# Substitutions in a minibinder against a bacterial phosphohistidine phosphatase

The starting design is a helical minibinder of 84 residues that sets its third helix against a basic pocket of a bacterial phosphohistidine phosphatase.

Target sequence: MKRLFIIRHAKSSWSEPGRDDFDRPLGKRGKKDGPEMAKRLGDAGIHPDLIVASPAKRAKKTAQFMADGTGYDPEAIRYDDDLYLGTISYHLQLLATLFIQVDTLFLVGHNDTLTRLAEHLSGKNIGNVPTCGIVALEYADEPGFTATAGTGRLLFFWFPKDGEK

Starting binder: MSDSDLRAAFLRFLARRHGGDIEAVRRRLREDENDRYDDLSRLFYAMRYAARNGSASDIDSVEFVKRLMGYSDDDIAELRRLAQ

Backbone model:
């Protein structure tokens, strides 16, 4: 089984004047939600072979929370500059390359691209992936991961407070 | 335009939609549970990247953000101008 976890970074802060977007940090909610969602993954027995993340500060910190909660070495996180502003096509190409070598992959990045990616791969109407939301997809070992629309089986869609209301 | 100036321009764009009150904008940015303004900010910075590099870059999310924010084509055109 190949498993992809599409993870939008946790909620960012807007309170620091003069800071550019790349360096914008997590806010209070993001610092709470990150560890909580990482714990949900760990408690479910989900452990990545690879975490690949945008190097933007908010995505980097989210990836570090995901590593800590799932027993992954945070120094082994792979950062890809082109996940910050890159296209869905770039994301699909990267995934196809990485799934040659790994079975369980965390991809930490930015909306709207991650919502569109999740909808493309699953063929489902996700609508929007909230901050720190997790879309889990599964592929059979044959043919493995494919970038073709609708080929990923949606396992779950988790997000902060999804059991409230 | 510096990245600091770009962020200021973005906040003023938002403020125009909230009666010009920048502090109200900062409160709304903190309190938005869906973080829709993060999506809008990412589009804005993608427009900046495209403008600086002269490429038909990775701005393929305009329709998603228009729907998410309820923005018109004129709103998007203003945002693009500010990203110059």
């Amino acid at each position: 089984m190949k498993r992809l976890f599409i993870i939008r970074h946790a909620k960012s802060s807007w309170s620091e004047p003069g800071r550019d977007d790349f360096d914008r940090p997590l806010g209070k909610r993001g610092k709470k939600d990150g560890p909580e969602m990482a714990k949900r993954l760990g408690d479910a027995g989900i452990h990545p072979d690879l975490i690949v993340a945008s190097p933007a500060k908010r995505a980097k910190k989210t990836a570090q929370f995901m590593a800590d909660g799932t027993g992954y070495d945070p120094e082994a996180i792979r950062y890809d500059d082109d996940l910050y502003l890159g296209t869905i096509s770039y994301h699909l190409q990267l995934l196809a390359t990485l799934f040659i070598q790994v079975d369980t992959l965390f991809l930490v990045g930015h909306n709207d691209t991650l919502t569109r990616l999740a909808e493309h791969l699953s063929g489902k109407n996700i609508g929007n992936v909230p901050t720190c939301g997790i879309v889990a997809l599964e592929y059979a070992d044959e043919p493995g991961f494919t970038a073709t629309a609708g080929t990923g089986r949606l396992l779950f869609f988790w997000f902060p407070k999804d059991g409230e209301k | 335009m510096s990245d600091s100036d770009l962020r200021a321009a973005f906040l003023r764009f938002l403020a125009r939609r909230h009666g010009g009150d920048i502090e109200a904008v900062r409160r709304r940015l903190r309190e938005d549970e869906n973080d829709r303004y993060d999506d809008l900010s990412r589009l804005f910075y993608a427009m900046r990247y495209a403008a600086r590099n002269g490429s038909a870059s990775d701005i393929d999310s305009v329709e998603f953000v228009k729907r998410l924010m309820g923005y018109s084509d004129d709103d998007i055109a203003e945002l693009r101008r500010l990203a110059q």

On helix 3, binder D38 and D39 face target R8, R24 and R58, while binder R42 pairs with target D112. Helices 1 and 2 rest against target W14, and helix 4 covers target D112, T115 and R116.

All structures and effects described here are computed predictions, untested by experiment. Each mutant is compared with its parent, the best design so far. Target residues are labelled as such; the rest belong to the binder.

## D60->E

In helix 4, D60 makes a salt bridge and a backbone hydrogen bond with target R116. With glutamate, the modelled interface improves. E60 keeps the salt bridge but not the hydrogen bond, and its extra methylene may let the charges meet more comfortably. This mutant becomes the parent.

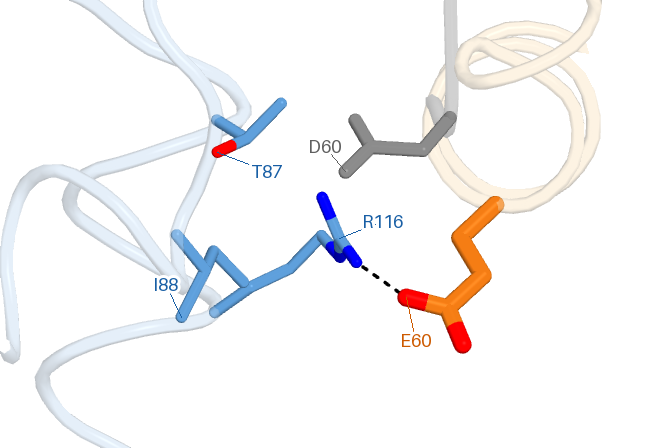
D60->E near target T87, I88 and R116, with the old side chain gray, the new one orange and target residues blue. Dashes in these pictures mark polar contacts in a single prediction; the text goes by what most predictions agree on, which may be fewer bonds.

## D38->Q and D39->T

D38 pairs with target R8, R24 and R58, and D39 with target R8. Replacing both is predicted to be damaging. Q38 contacts target S12 and W14, and T39 hydrogen-bonds to target R8. These neutral groups probably compensate poorly for the lost salt bridges.

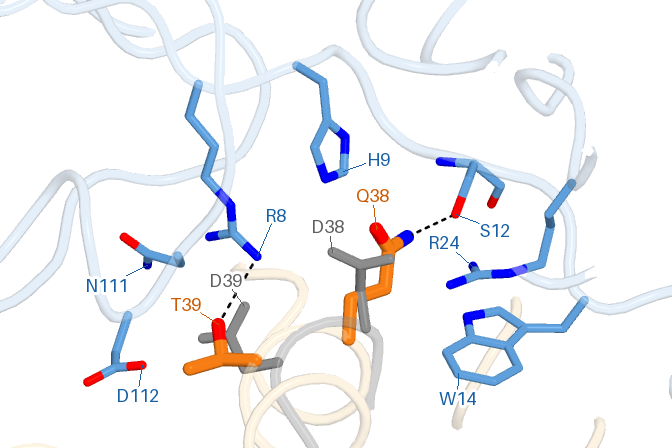
D38->Q and D39->T among target R8, S12, W14 and R24.

## R7->Q, R30->E, D35->G and Y49->R

R7 hydrogen-bonds to the backbone of target E16 but lies near the like-charged target R24. R30 grazes target K11, loop residue D35 pairs with that lysine, and Y49 brushes target L85.

Together the substitutions are predicted to be advantageous, and all are carried forward. E30, in helix 2, hydrogen-bonds to the backbone of target W14 and S15, and R49 to that of target L85. G35 retains a backbone bond to target R8, while Q7 may relieve repulsion. These changes apparently outweigh D38's lost salt bridges to target R8 and R24, although no single substitution can be credited.

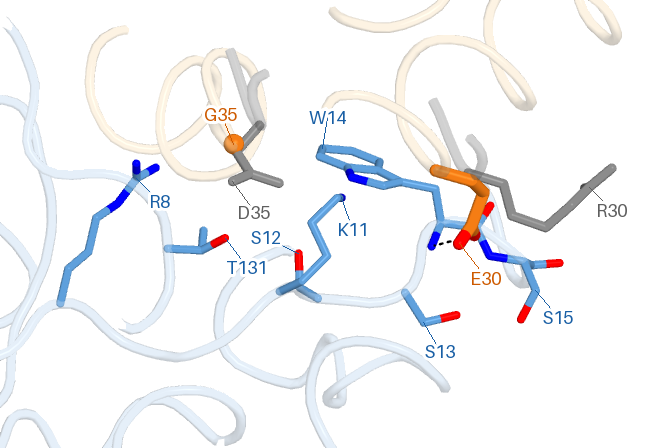
D35->G and R30->E beside target R8, K11, W14 and S15.

## E30->W, D32->Y, N34->H and D39->N

In the new parent, D39 pairs with target R8 and R58 and hydrogen-bonds to target H9 and H110. E30 holds the target W14 loop, D32 skims target K11 and R29, and the N34 backbone bonds to target N128.

The modelled interface deteriorates sharply, leaving no reliable placement for the binder. Losing the carboxylates at both pocket and loop is a plausible cause.

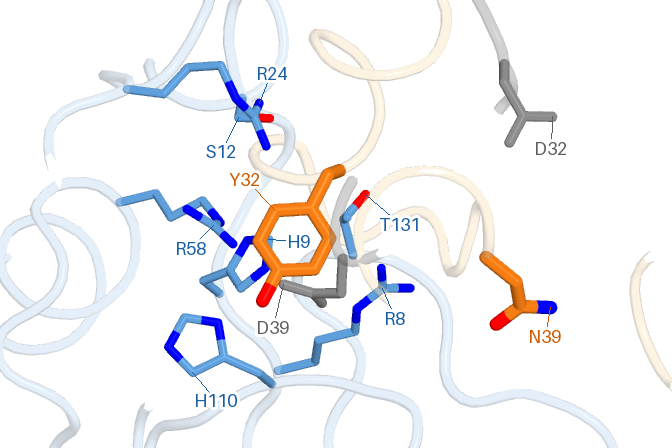
D39->N and D32->Y laid onto the parent's pose, near target R8, H9 and R58.

## E33->L, Y37->D, D39->P and F64->A

E33 pairs with target K161, Y37 lightly touches target W14, D39 occupies the pocket, and F64 lies against target D112, T115 and R116. This combination is predicted to be severely damaging, and its docking is uncertain. Proline may distort helix 3, but the loss of charges and of an aromatic ring could also contribute.

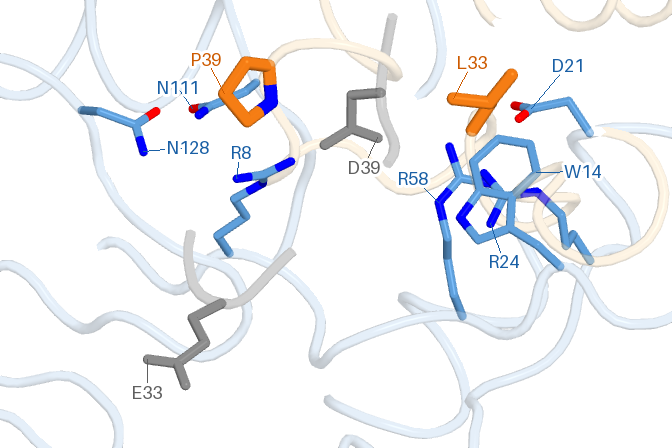
D39->P and E33->L laid onto the parent's pose, with target R8, R58 and N128.

## S4->Y and E60->D

S4 sits at the margin by target G18 and D20, and E60 pairs with target R116. Here the modelled interface deteriorates. Y4 meets target G18, and D60 keeps the salt bridge. The result agrees with the earlier preference for glutamate, though tyrosine may share the blame.

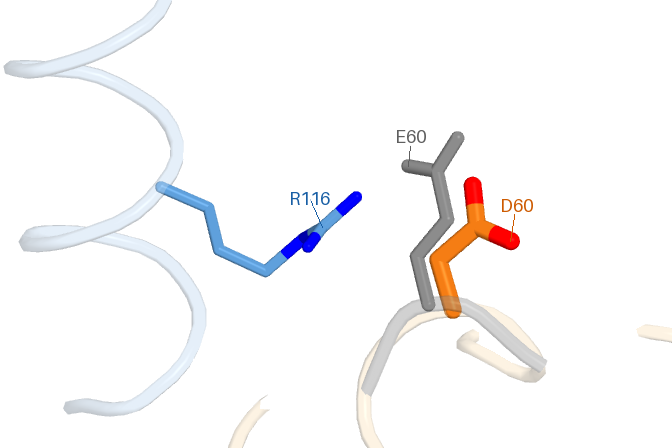
E60->D beside target R116.

## D39->W

D39, the partner of target R8 and R58, is now replaced alone. Tryptophan is predicted to be damaging. The binder shifts and W39 settles against target L85, suggesting that the bulky ring cannot take the carboxylate's place in the polar pocket.

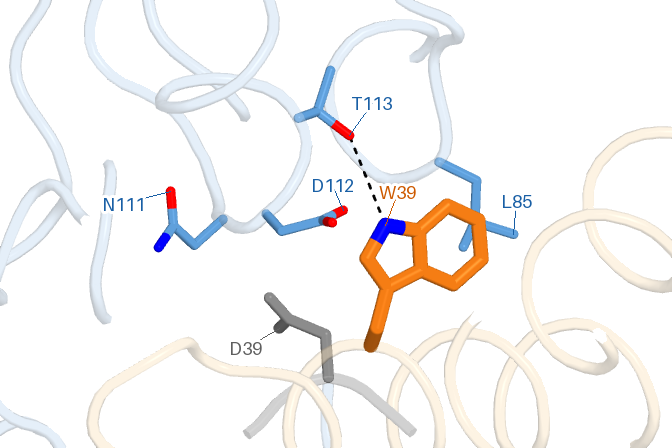
D39->W near target L85, N111 and D112, with the parent laid onto the mutant's pose.

## N34->H and Y45->I

The N34 backbone bonds to target N128, while Y45 contacts target Y84 and hydrogen-bonds to the backbone of target D21. The pair is predicted to be tolerated, without clear gain, so the parent stays. H34 makes backbone bonds to target R8 and T131, and I45 touches target D21 and L85. The exchanged contacts may roughly balance.

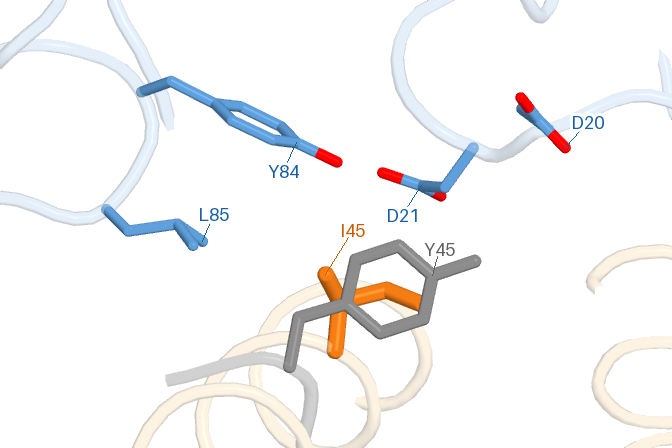
Y45->I among target D21, Y84 and L85.

## E30->D, E33->D, D39->I and Y45->V

E30 holds the target W14 loop, E33 pairs with target K161, D39 fills the pocket, and Y45 lies on target D21 and Y84. The modelled interface fares about the same, and the parent is retained.

D30 loses the loop hydrogen bonds, and I39 merely rests against target N111 and D112. However, D33 adds a salt bridge to target R29, and V45 reaches target L85. Such gains may compensate; evidently D39 is replaceable in some settings.

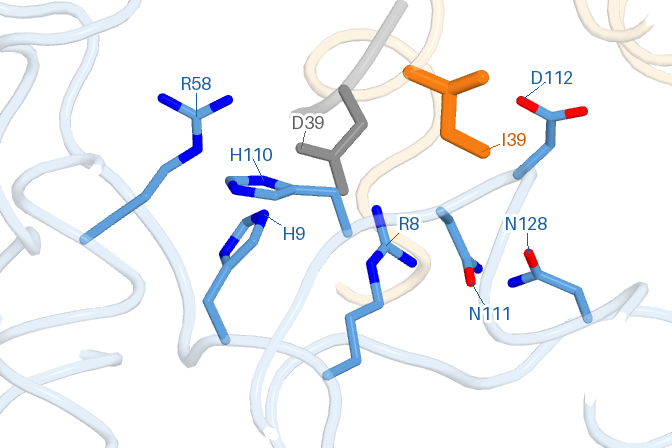
D39->I near target R8, R58, N111 and D112.

## D39->S, E60->A, V62->I and F64->Q

D39 and E60 both pair with target arginines, F64 covers target D112, T115 and R116, and V62 has no lasting target contact. The substitutions are predicted to be damaging. S39 touches only target N111, Q64 loses target T115, and neither A60 nor I62 engages the target. The missing salt bridges probably contribute.

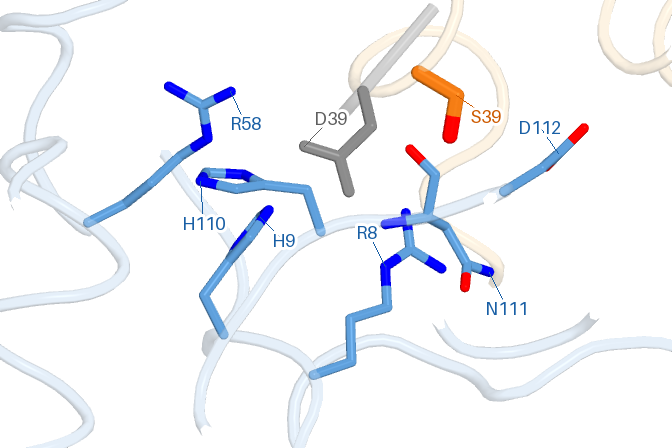
D39->S near target R8, R58 and N111.

## S4->L, G35->D, D39->F and Y45->R

S4 is peripheral, the G35 backbone bonds to target R8, D39 sits in the pocket, and Y45 contacts target D21 and Y84. The modelled interface deteriorates greatly, and no dependable arrangement emerges. Phenylalanine may suit the pocket poorly, as tryptophan appears to, but its effect is not isolated.

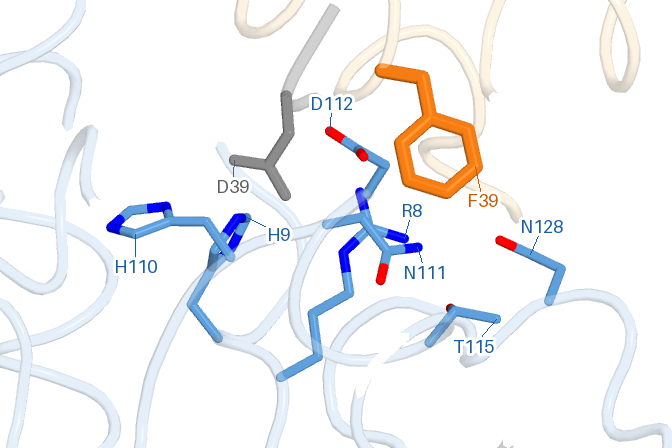
D39->F laid onto the parent's pose, near target R8, H9 and H110.

## H18->T and D39->P

H18, in helix 1, makes no persistent target contact, whereas D39 engages the pocket's arginines and histidines. This mutant is predicted to be highly damaging and cannot be placed with confidence. Proline is the likelier cause, since it removes both the charge and a backbone amide hydrogen, and both mutants containing it fare alike.

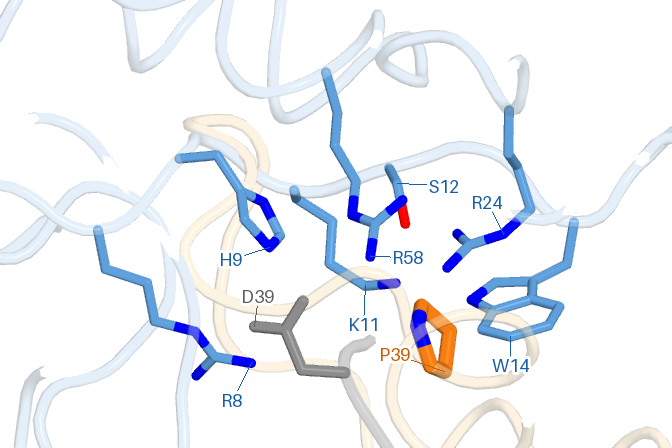
D39->P laid onto the parent's pose, near target R8, H9 and R58.

## Y45->R and R67->K

Y45 contacts target D21 and Y84, and R67 hydrogen-bonds to the backbone of target G127. The modelled interface improves, making this mutant the parent.

R45 lies against target L85, while K67 disengages. Nearby, L43 meets target D112, A46 meets target L85, and R49 gains a salt bridge to target D82. Helix 3 may therefore be better seated, though the contributions of the two substitutions cannot be separated.

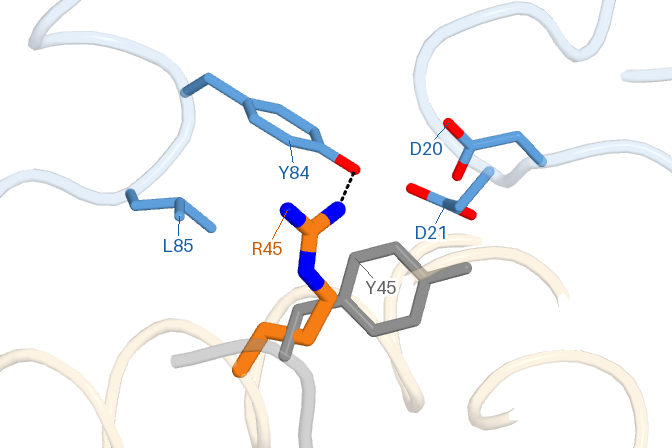
Y45->R among target D21, Y84 and L85.

## R42->F

R42 pairs with target D112 and hydrogen-bonds to target T113 and the backbone of target Y84 and N111. Phenylalanine is predicted to be damaging. Its ring contacts target Y84, L85, H110 and N111, but packing apparently cannot replace the polar network of the guanidinium group.

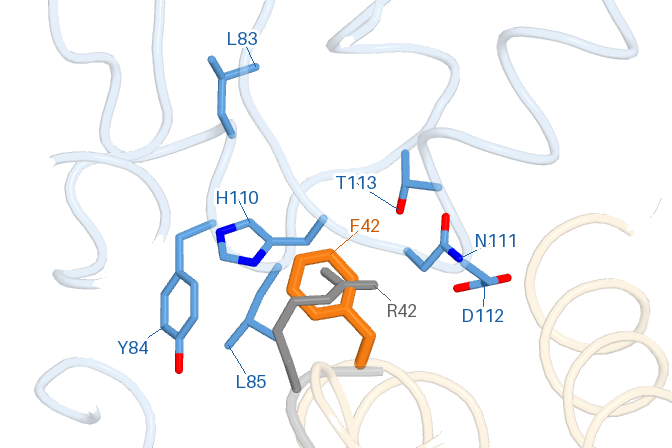
R42->F among target Y84, L85, H110 and D112.

## E30->D and Y37->D

E30 hydrogen-bonds to the backbone of target W14 and S15, and Y37 grazes target W14. With aspartate at both positions, the modelled interface deteriorates. D30 keeps its bond to target W14 but loses target S13 and S15, while D37 remains marginal. Shorter reach may matter, although D30 is tolerated in an earlier combination and D37 could also be responsible.

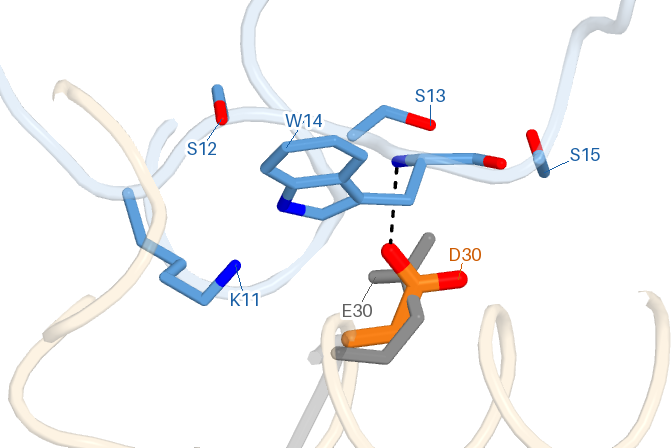
E30->D beside target S13, W14 and S15.

## The best design and what the target favors

The best design is the Y45->R and R67->K mutant, which also inherits R7->Q, R30->E, D35->G, Y49->R and D60->E. Its interface is modelled with confidence and is predicted to be far better than the starting one.

Final binder: MSDSDLQAAFLRFLARRHGGDIEAVRRRLEEDENGRYDDLSRLFRAMRRAARNGSASDIESVEFVKKLMGYSDDDIAELRRLAQ

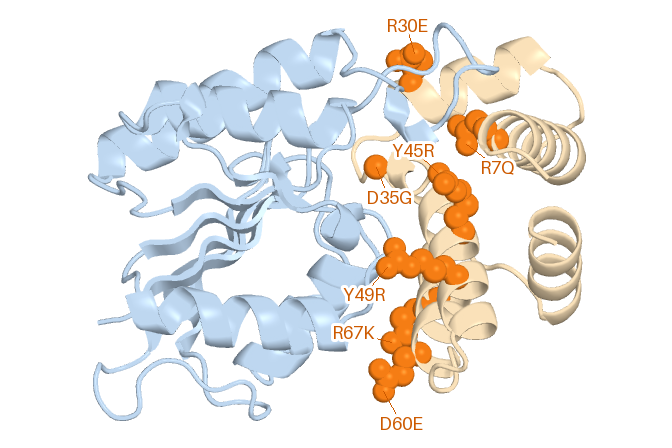
The final complex, with the target pale blue, the binder pale orange and side chains that differ from the start as orange spheres.

The predictions favor an interface carried by helix 3: aspartate at 39 for target R8 and R58, aspartate at 38 for target K11, and arginine at 42 for target D112 and nearby backbone groups. On one flank, glutamate at 60 suits target R116 better than aspartate does, with F64 packing alongside. On the other, L11, L29 and E30 hold the target W14 loop. Position 45 accepts varied side chains that can lie against target L85. Support for E30, G35, R45 and R49 comes only from combined substitutions.

The predictions argue against proline or large aromatic rings at 39, against neutralizing 38 and 39 together, and against trading the charge and hydrogen bonds of R42 for packing alone.